# Designing a minibinder against a WapI family immunity protein

The target is a WapI family immunity protein from Angelakisella massiliensis.

Target sequence: MARVHELTADAFELKLECKTFEEDLEYPVNTILTVSVCSDGFSAVTTMDIGIKALARFSKELWQLYETLSGKARLEEPYGMGDFIEFQAVKWGYIEAAGVLHHKCSQQQLSFKNEFDQTCLRHFAKELFHQYRDYLDR

Starting binder sequence: MEIEELIERSKDVIIKALEIFLSESLDDDKEVTVTFGEDEDDLPFVNILFVSDDSGVLVKLAFDEKGKGEVAIRSGGKVLEEKEIEED

Folding the sequences together gives this model.
Amino acid sequence: MARVHELTADAFELKLECKTFEEDLEYPVNTILTVSVCSDGFSAVTTMDIGIKALARFSKELWQLYETLSGKARLEEPYGMGDFIEFQAVKWGYIEAAGVLHHKCSQQQLSFKNEFDQTCLRHFAKELFHQYRDYLDR
Amino acid sequence: MEIEELIERSKDVIIKALEIFLSESLDDDKEVTVTFGEDEDDLPFVNILFVSDDSGVLVKLAFDEKGKGEVAIRSGGKVLEEKEIEED
Repeated sequence: MARVHELTADAFELKLECKTFEEDLEYPVNTILTVSVCSDGFSAVTTMDIGIKALARFSKELWQLYETLSGKARLEEPYGMGDFIEFQAVKWGYIEAAGVLHHKCSQQQLSFKNEFDQTCLRHFAKELFHQYRDYLDR
Repeated sequence: MEIEELIERSKDVIIKALEIFLSESLDDDKEVTVTFGEDEDDLPFVNILFVSDDSGVLVKLAFDEKGKGEVAIRSGGKVLEEKEIEED
């Protein structure tokens, strides 16, 4: 069961582990996403409380971004402190990942921004799209 | 310089990237993808992506802020080779 998705680039690592409560699919928040980031030597591990349809939409947008080198994909907590992860096409066909993640029990937060190319994104974007695309039809 | 001329002057780098990809990828399902685009400043770029499930090598052709042509071979987020292409 590969519910863990990992992106590795130079000076940037992002890991997502997804647990969806299938009995709660009709509610807007039904998924705990564990997020691990390492960005230029700074690291954080936290969770995002999201809807699986939001993750599925993000995954589709991310795959489209990979294929076209245009647009963006954003995943944001609907409640709480507004944690988010965003991928965006930028100059020269590079891809930028950015986000803000808060520790759940303290005042600490990590803001990150890293740039990389398609060779770093393909596996991560493909896995996410294949794993979650069926939730778009529900 | 136009993007077509940059491609022509980068042929050796493109072939080298293909050779690197073929030496590194063990997967039978190999693809090549060419993406033509422009950035926000209307400067063109071309990405030539050699990809499989276990490997990816990118040739990036672009122009810098001053319009100078650049070609790079990238893989795994790292630059394997990079050079500037001089105009006449």

All structures and binding effects described here are inferred by computation rather than observed.

## Around the target's Trp92 and Leu69

Trial 1 makes the mutation E40M, which the prediction places level with the starting design. Glu40, in a binder loop, has no lasting contact with the target, and methionine only grazes the target's Lys91. The position seems too peripheral for a hydrophobic side chain to add much, and Glu40 stays.

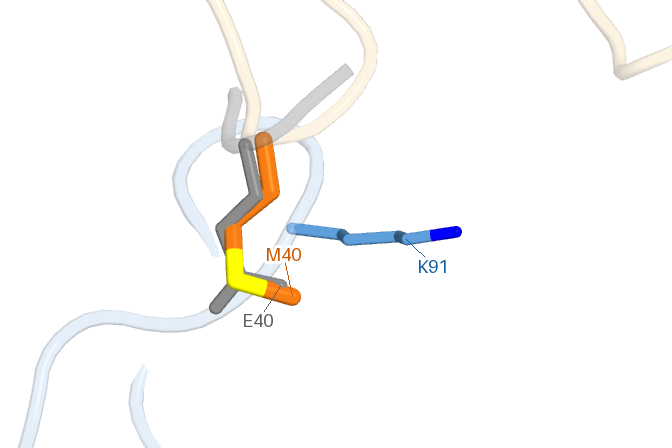
E40M near the target's Lys91, with the old side chain in gray, the new one in orange and target residues in blue. Only one of the repeated predictions is pictured each time, with dashes for its possible hydrogen bonds; a bond that most other predictions lack is treated as absent in the text.

In trial 2, A62Y renders the binder far stickier toward the target, as modelled. Ala62, on the binder's third strand, already rests against Trp92 in a target loop. Tyrosine keeps that partner and probably covers much more of its broad indole ring. The binder's Phe63 also gains a backbone hydrogen bond to Trp92, while its Asp41 loses a salt bridge to the target's Lys91. This becomes the best design so far.

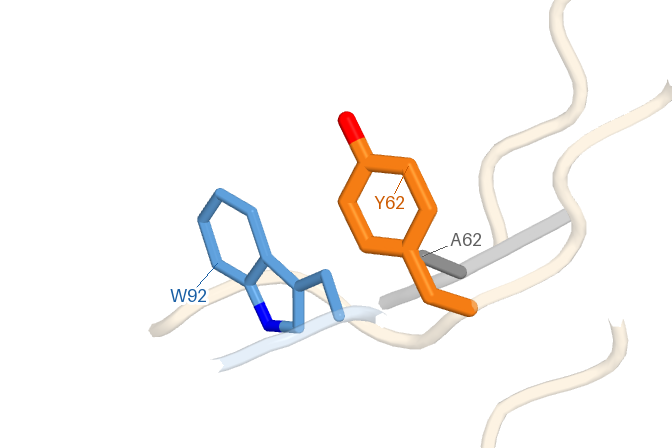
A62Y beside the target's Trp92.

Trial 3 tries G37K, and predicted binding rises. Gly37, on the binder's first strand, has no side chain to offer. Lysine is long enough to hydrogen bond with the target's Ser70 and the backbone of its Thr68, which may explain the gain. The binder's Asp39 adds a hydrogen bond to the target backbone at Trp92. Lys37 is carried forward with Tyr62.

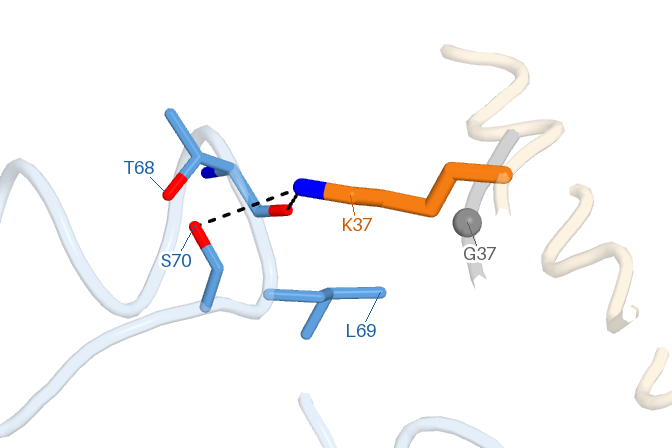
G37K with the target's Thr68, Leu69 and Ser70.

Trial 4 pairs K60L with Y62W, and the variant's computed affinity decreases. On the binder's third strand, Leu60 still lies against the target's Tyr94 but cannot make lysine's hydrogen bond to the Trp92 backbone. The binder's Trp62 keeps contact with Trp92, while hydrogen bonds to the target's Ser70 and Gln118 disappear elsewhere. Either mutation could be responsible, and neither is kept.

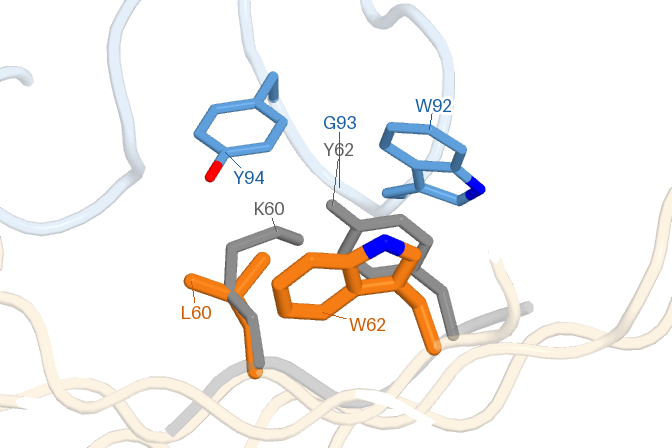
K60L and Y62W with the target's Trp92, Gly93 and Tyr94.

If the binder acquires E31R and Y62D, as in trial 5, the complex is expected to be far less stable. Arg31, on the first strand, forms a salt bridge with the target's Glu67, but Asp62 hardly reaches the target's Trp92, and the binder's Lys37 loses both hydrogen bonds. A short, charged side chain is plausibly a poor cover for an indole, although this trial cannot separate the two mutations. Both are dropped.

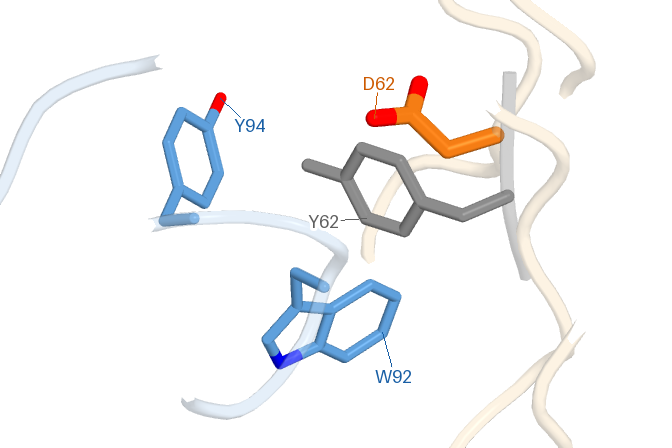
Y62D near the target's Trp92 and Tyr94.

Trial 6 is F45Y, and its predicted effect, in a word, is worse. Phe45, on the binder's second strand, spans the target's Leu69, Trp92 and Gly93. Tyrosine retains the last two but loses Leu69, and the binder's Lys37 and Asp39 each give up a hydrogen bond, though Lys37 finds another. The added hydroxyl may fit poorly in this largely nonpolar spot, so Phe45 stays.

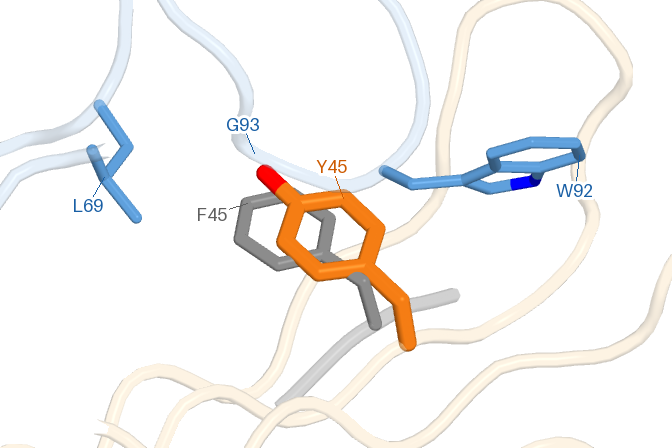
F45Y among the target's Leu69, Trp92 and Gly93.

For trial 7, the computation places F45M far below the best design so far. Methionine also keeps the target's Trp92 and Gly93 while losing Leu69, and the binder's Lys37 shifts from Thr68 and Ser70 toward that leucine. Since methionine is hydrophobic too, the two trials together suggest that the site wants the flat shape of an unsubstituted phenyl ring. Phe45 is retained.

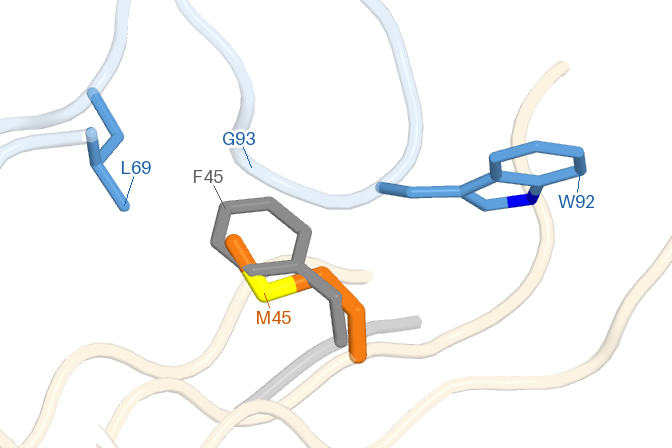
F45M among the target's Leu69, Trp92 and Gly93.

## The target's Thr119 and the Trp92 loop

In trial 8, S75M is predicted to make the binder less sticky. On the fourth strand, serine and methionine alike only brush the target's Thr119. The binder's Leu58 gains contact with that threonine, while its Lys37 and Asp39 lose contacts across the interface. The local contacts do not explain the decline, and the mutation is discarded.

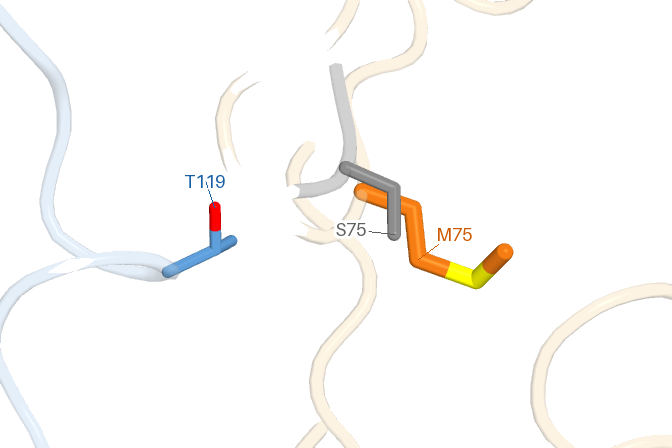
S75M near the target's Thr119.

Trial 9 tries Y62N, and modelled binding drops. Asparagine still meets the target's Trp92, but its small polar amide offers less nonpolar surface than a tyrosine ring. The binder's Asp39 also lets go of the target's Lys91 and Trp92. Merely touching the tryptophan appears to be insufficient, and Tyr62 stays.

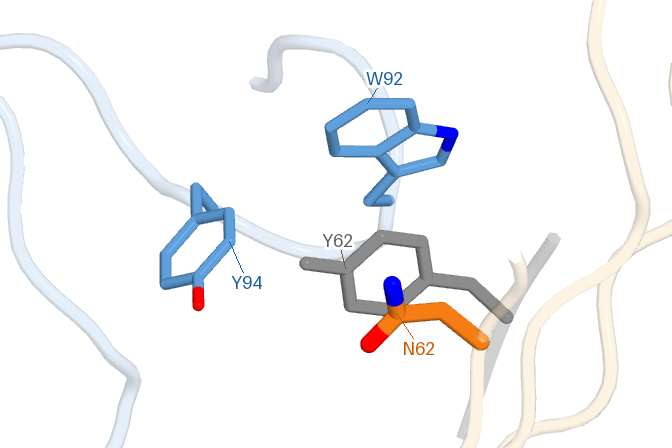
Y62N near the target's Trp92 and Tyr94.

With L43W in trial 10, predicted affinity is about maintained. Leu43, on the binder's second strand, only skims the target's Trp92, whereas tryptophan lies against both Lys91 and Trp92. Meanwhile the binder's Asp39 loses those same partners and its Lys37 loses the target's Ser70. Gains and losses may cancel, and Leu43 is kept.

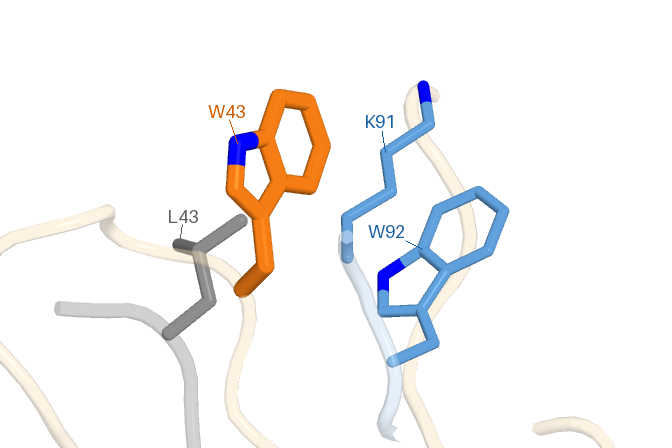
L43W with the target's Lys91 and Trp92.

Given Y62I in trial 11, the complex is expected to be about as stable as before. Isoleucine sits against the target's Trp92, and the binder's Leu43 joins it there. The binder's Asp53 gains a salt bridge to the target's Arg122, while Asp39 loses its contacts. Position 62 apparently needs no aromatic ring if it has suitable hydrophobic bulk. With no clear gain, Tyr62 remains.

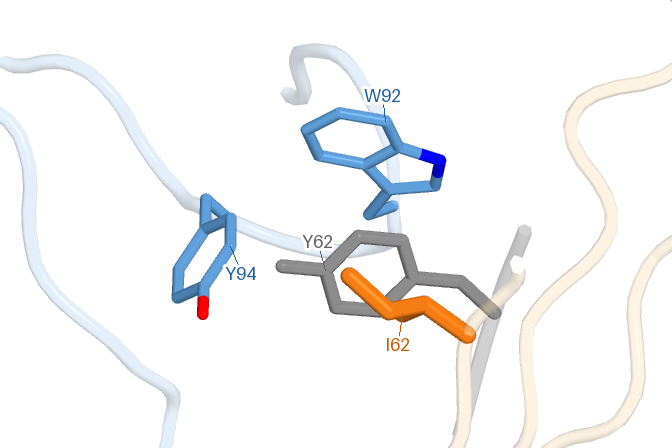
Y62I near the target's Trp92 and Tyr94.

Trial 12 combines R9K, K37Q, K60Q and Y62V, and the predicted verdict is much worse. Position 9, in the binder's first helix, has no steady target contact with either residue. Gln37 loses lysine's hydrogen bonds to the target's Thr68 and Ser70. Gln60 keeps the bond to the target's Trp92 backbone but leaves Tyr94, and Val62 meets Trp92 with a smaller side chain. Several modest losses may add up, but none is isolated, and all four mutations are dropped.

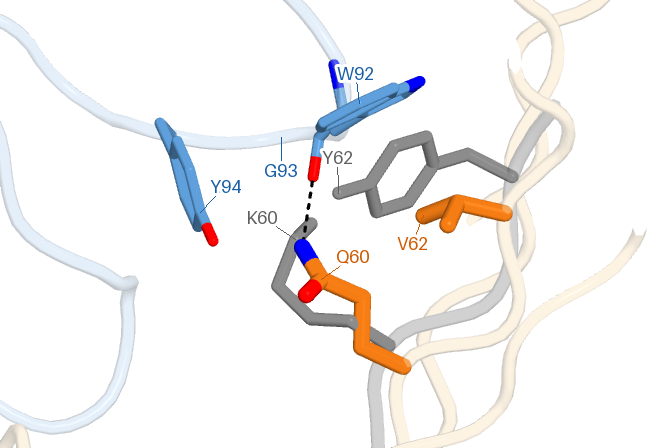
K60Q and Y62V with the target's Trp92, Gly93 and Tyr94.

Trial 13 brings G56V and K60M, which the prediction ranks above the best design so far. On the binder's third strand, Val56 settles against the target's Thr119, which glycine scarcely reached, and Leu58 joins it. Met60 trades lysine's hydrogen bond for contact along the target's Trp92, Gly93 and Tyr94, where a flexible nonpolar chain may fit well.

The credit cannot be divided, and both mutations are carried forward. The gain comes although the binder's Lys37 loses its bond to the target's Ser70 and Asp39 loses its contacts, so those losses are weak explanations for the earlier declines.

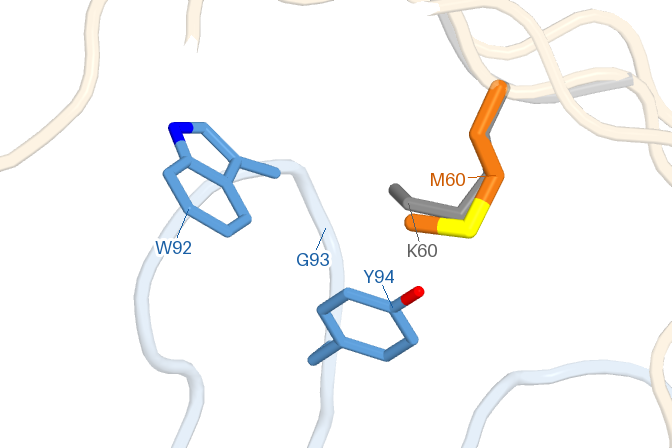
K60M with the target's Trp92, Gly93 and Tyr94.

In trial 14, Y62P leaves the binder far less sticky, according to the model. Proline still touches the target's Trp92, but the binder's Glu65 no longer does. Proline is small, lacks a backbone NH and fits poorly within a strand, so it probably both covers less of the indole and strains the binder's sheet. Tyr62 is kept.

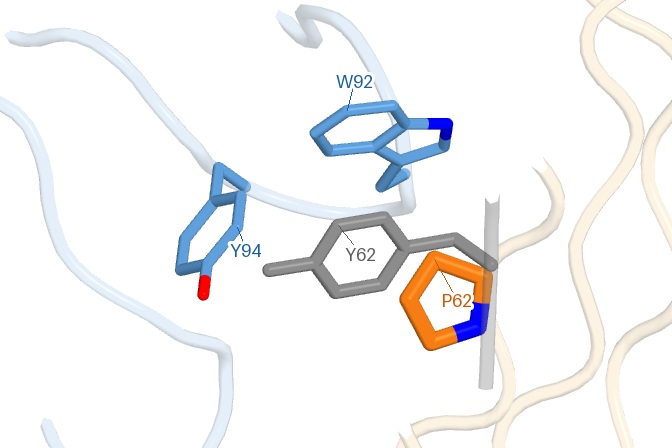
Y62P near the target's Trp92 and Tyr94.

## Along the target's helices, near Thr68 and Arg122

Trial 15 tries T35I, and computed binding holds roughly steady. Thr35, on the binder's first strand, rests on the target's Leu69, and isoleucine reaches Thr68 as well. Hydrogen bonds return from the binder's Lys37 and Asn47 to the target's Ser70 and Gln118, respectively. These added contacts bring no clear benefit, so the best design so far is unchanged.

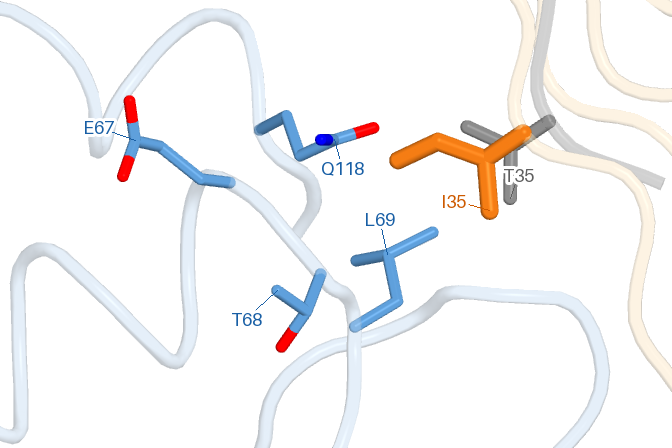
T35I with the target's Glu67, Thr68, Leu69 and Gln118.

Trial 16 combines T35I, L49V, V51D and L61I, and the variant's predicted affinity increases. Ile35 again spans the target's Thr68 and Leu69. On the binder's second strand, Val49 only grazes the target's Tyr66 and Gln118, where leucine sat firmly against Gln118. Asp51 keeps valine's contact with the target's Arg122 and adds both a salt bridge to it and a hydrogen bond to the target's Tyr66. Position 61, on the third strand, has no steady target contact before or after. The binder's Lys37 and Phe45 also gain contact with Leu69.

A carboxylate suits an arginine and a tyrosine hydroxyl, making Asp51 a plausible contributor, but it is never tested alone. Trial 15 shows only that T35I is insufficient by itself. All four mutations are carried forward.

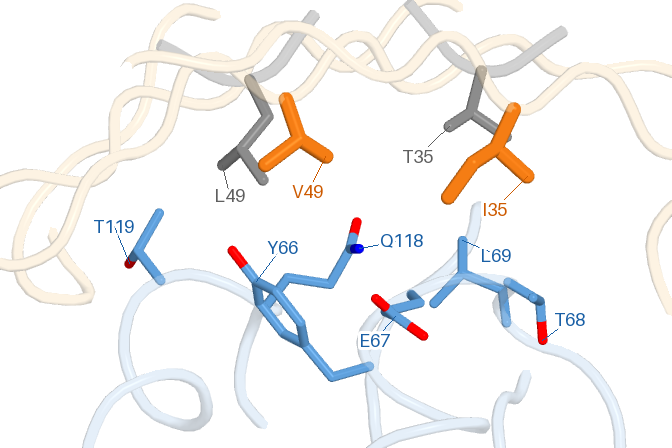
T35I and L49V with the target's Tyr66, Thr68, Leu69, Gln118 and neighboring residues.

If the binder takes on V56D, as in trial 17, the complex is expected to be far less stable. Val56 now lies against the target's Thr119 and Arg122. Aspartate keeps only Thr119 and forms no salt bridge with the arginine. The binder's Asp51 also loses its bond to the target's Tyr66, and Lys37 leaves Leu69 and Ser70. The new charge may be costly to bury or may repel the binder's nearby aspartates. Val56 stays.

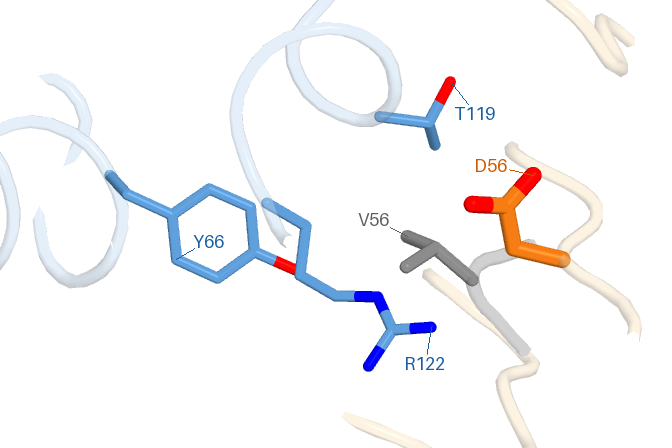
V56D with the target's Tyr66, Thr119 and Arg122.

## What this target wants from a binder

The best design overall comes from trial 16 and is predicted to bind far better than the start, with a confidently modelled interface. It carries T35I, G37K, L49V, V51D, G56V, K60M, L61I and A62Y.

Final binder sequence: MEIEELIERSKDVIIKALEIFLSESLDDDKEVTVIFKEDEDDLPFVNIVFDSDDSVVLVMIYFDEKGKGEVAIRSGGKVLEEKEIEED

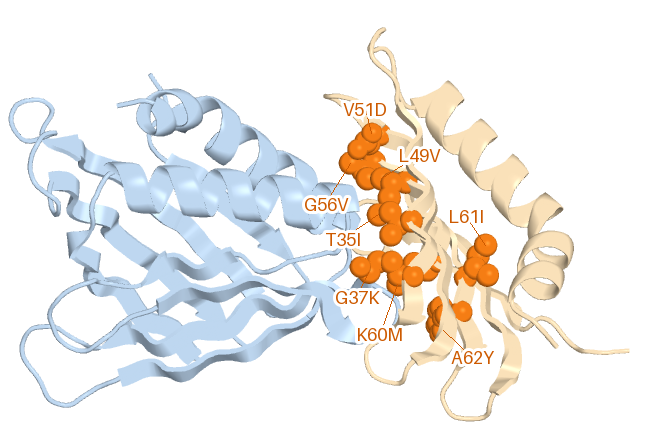
The whole final complex, with the target in pale blue, the binder in pale orange and side chains that differ from the start as orange spheres.

The predictions favor hydrophobic cover for the target's Trp92 and Leu69. Binder position 45 does best with phenylalanine, which spans both. Position 62 needs a sizeable, largely nonpolar side chain, with tyrosine and isoleucine about equal. Methionine at 60 extends the cover to the target's Tyr94, though its benefit is seen only together with Val56. Beside this patch, lysine at binder position 37 is favored over glycine and reaches the target's Ser70.

Along the target helix bearing Thr119, the predictions favor placing charge selectively. The binder's Asp51 and Asp53 pair with Arg122, Asp53 also with Lys126, and the binder's Arg74 with the target's Asp117, although none of these bridges is tested alone. Position 56 prefers nonpolar valine to aspartate, despite the nearby arginine.

The predictions argue against tyrosine or methionine at binder position 45, small polar residues or proline at 62, aspartate at 56 and methionine at 75. Extra hydrophobic surface at 35, 40 or 43 brings no clear predicted gain by itself.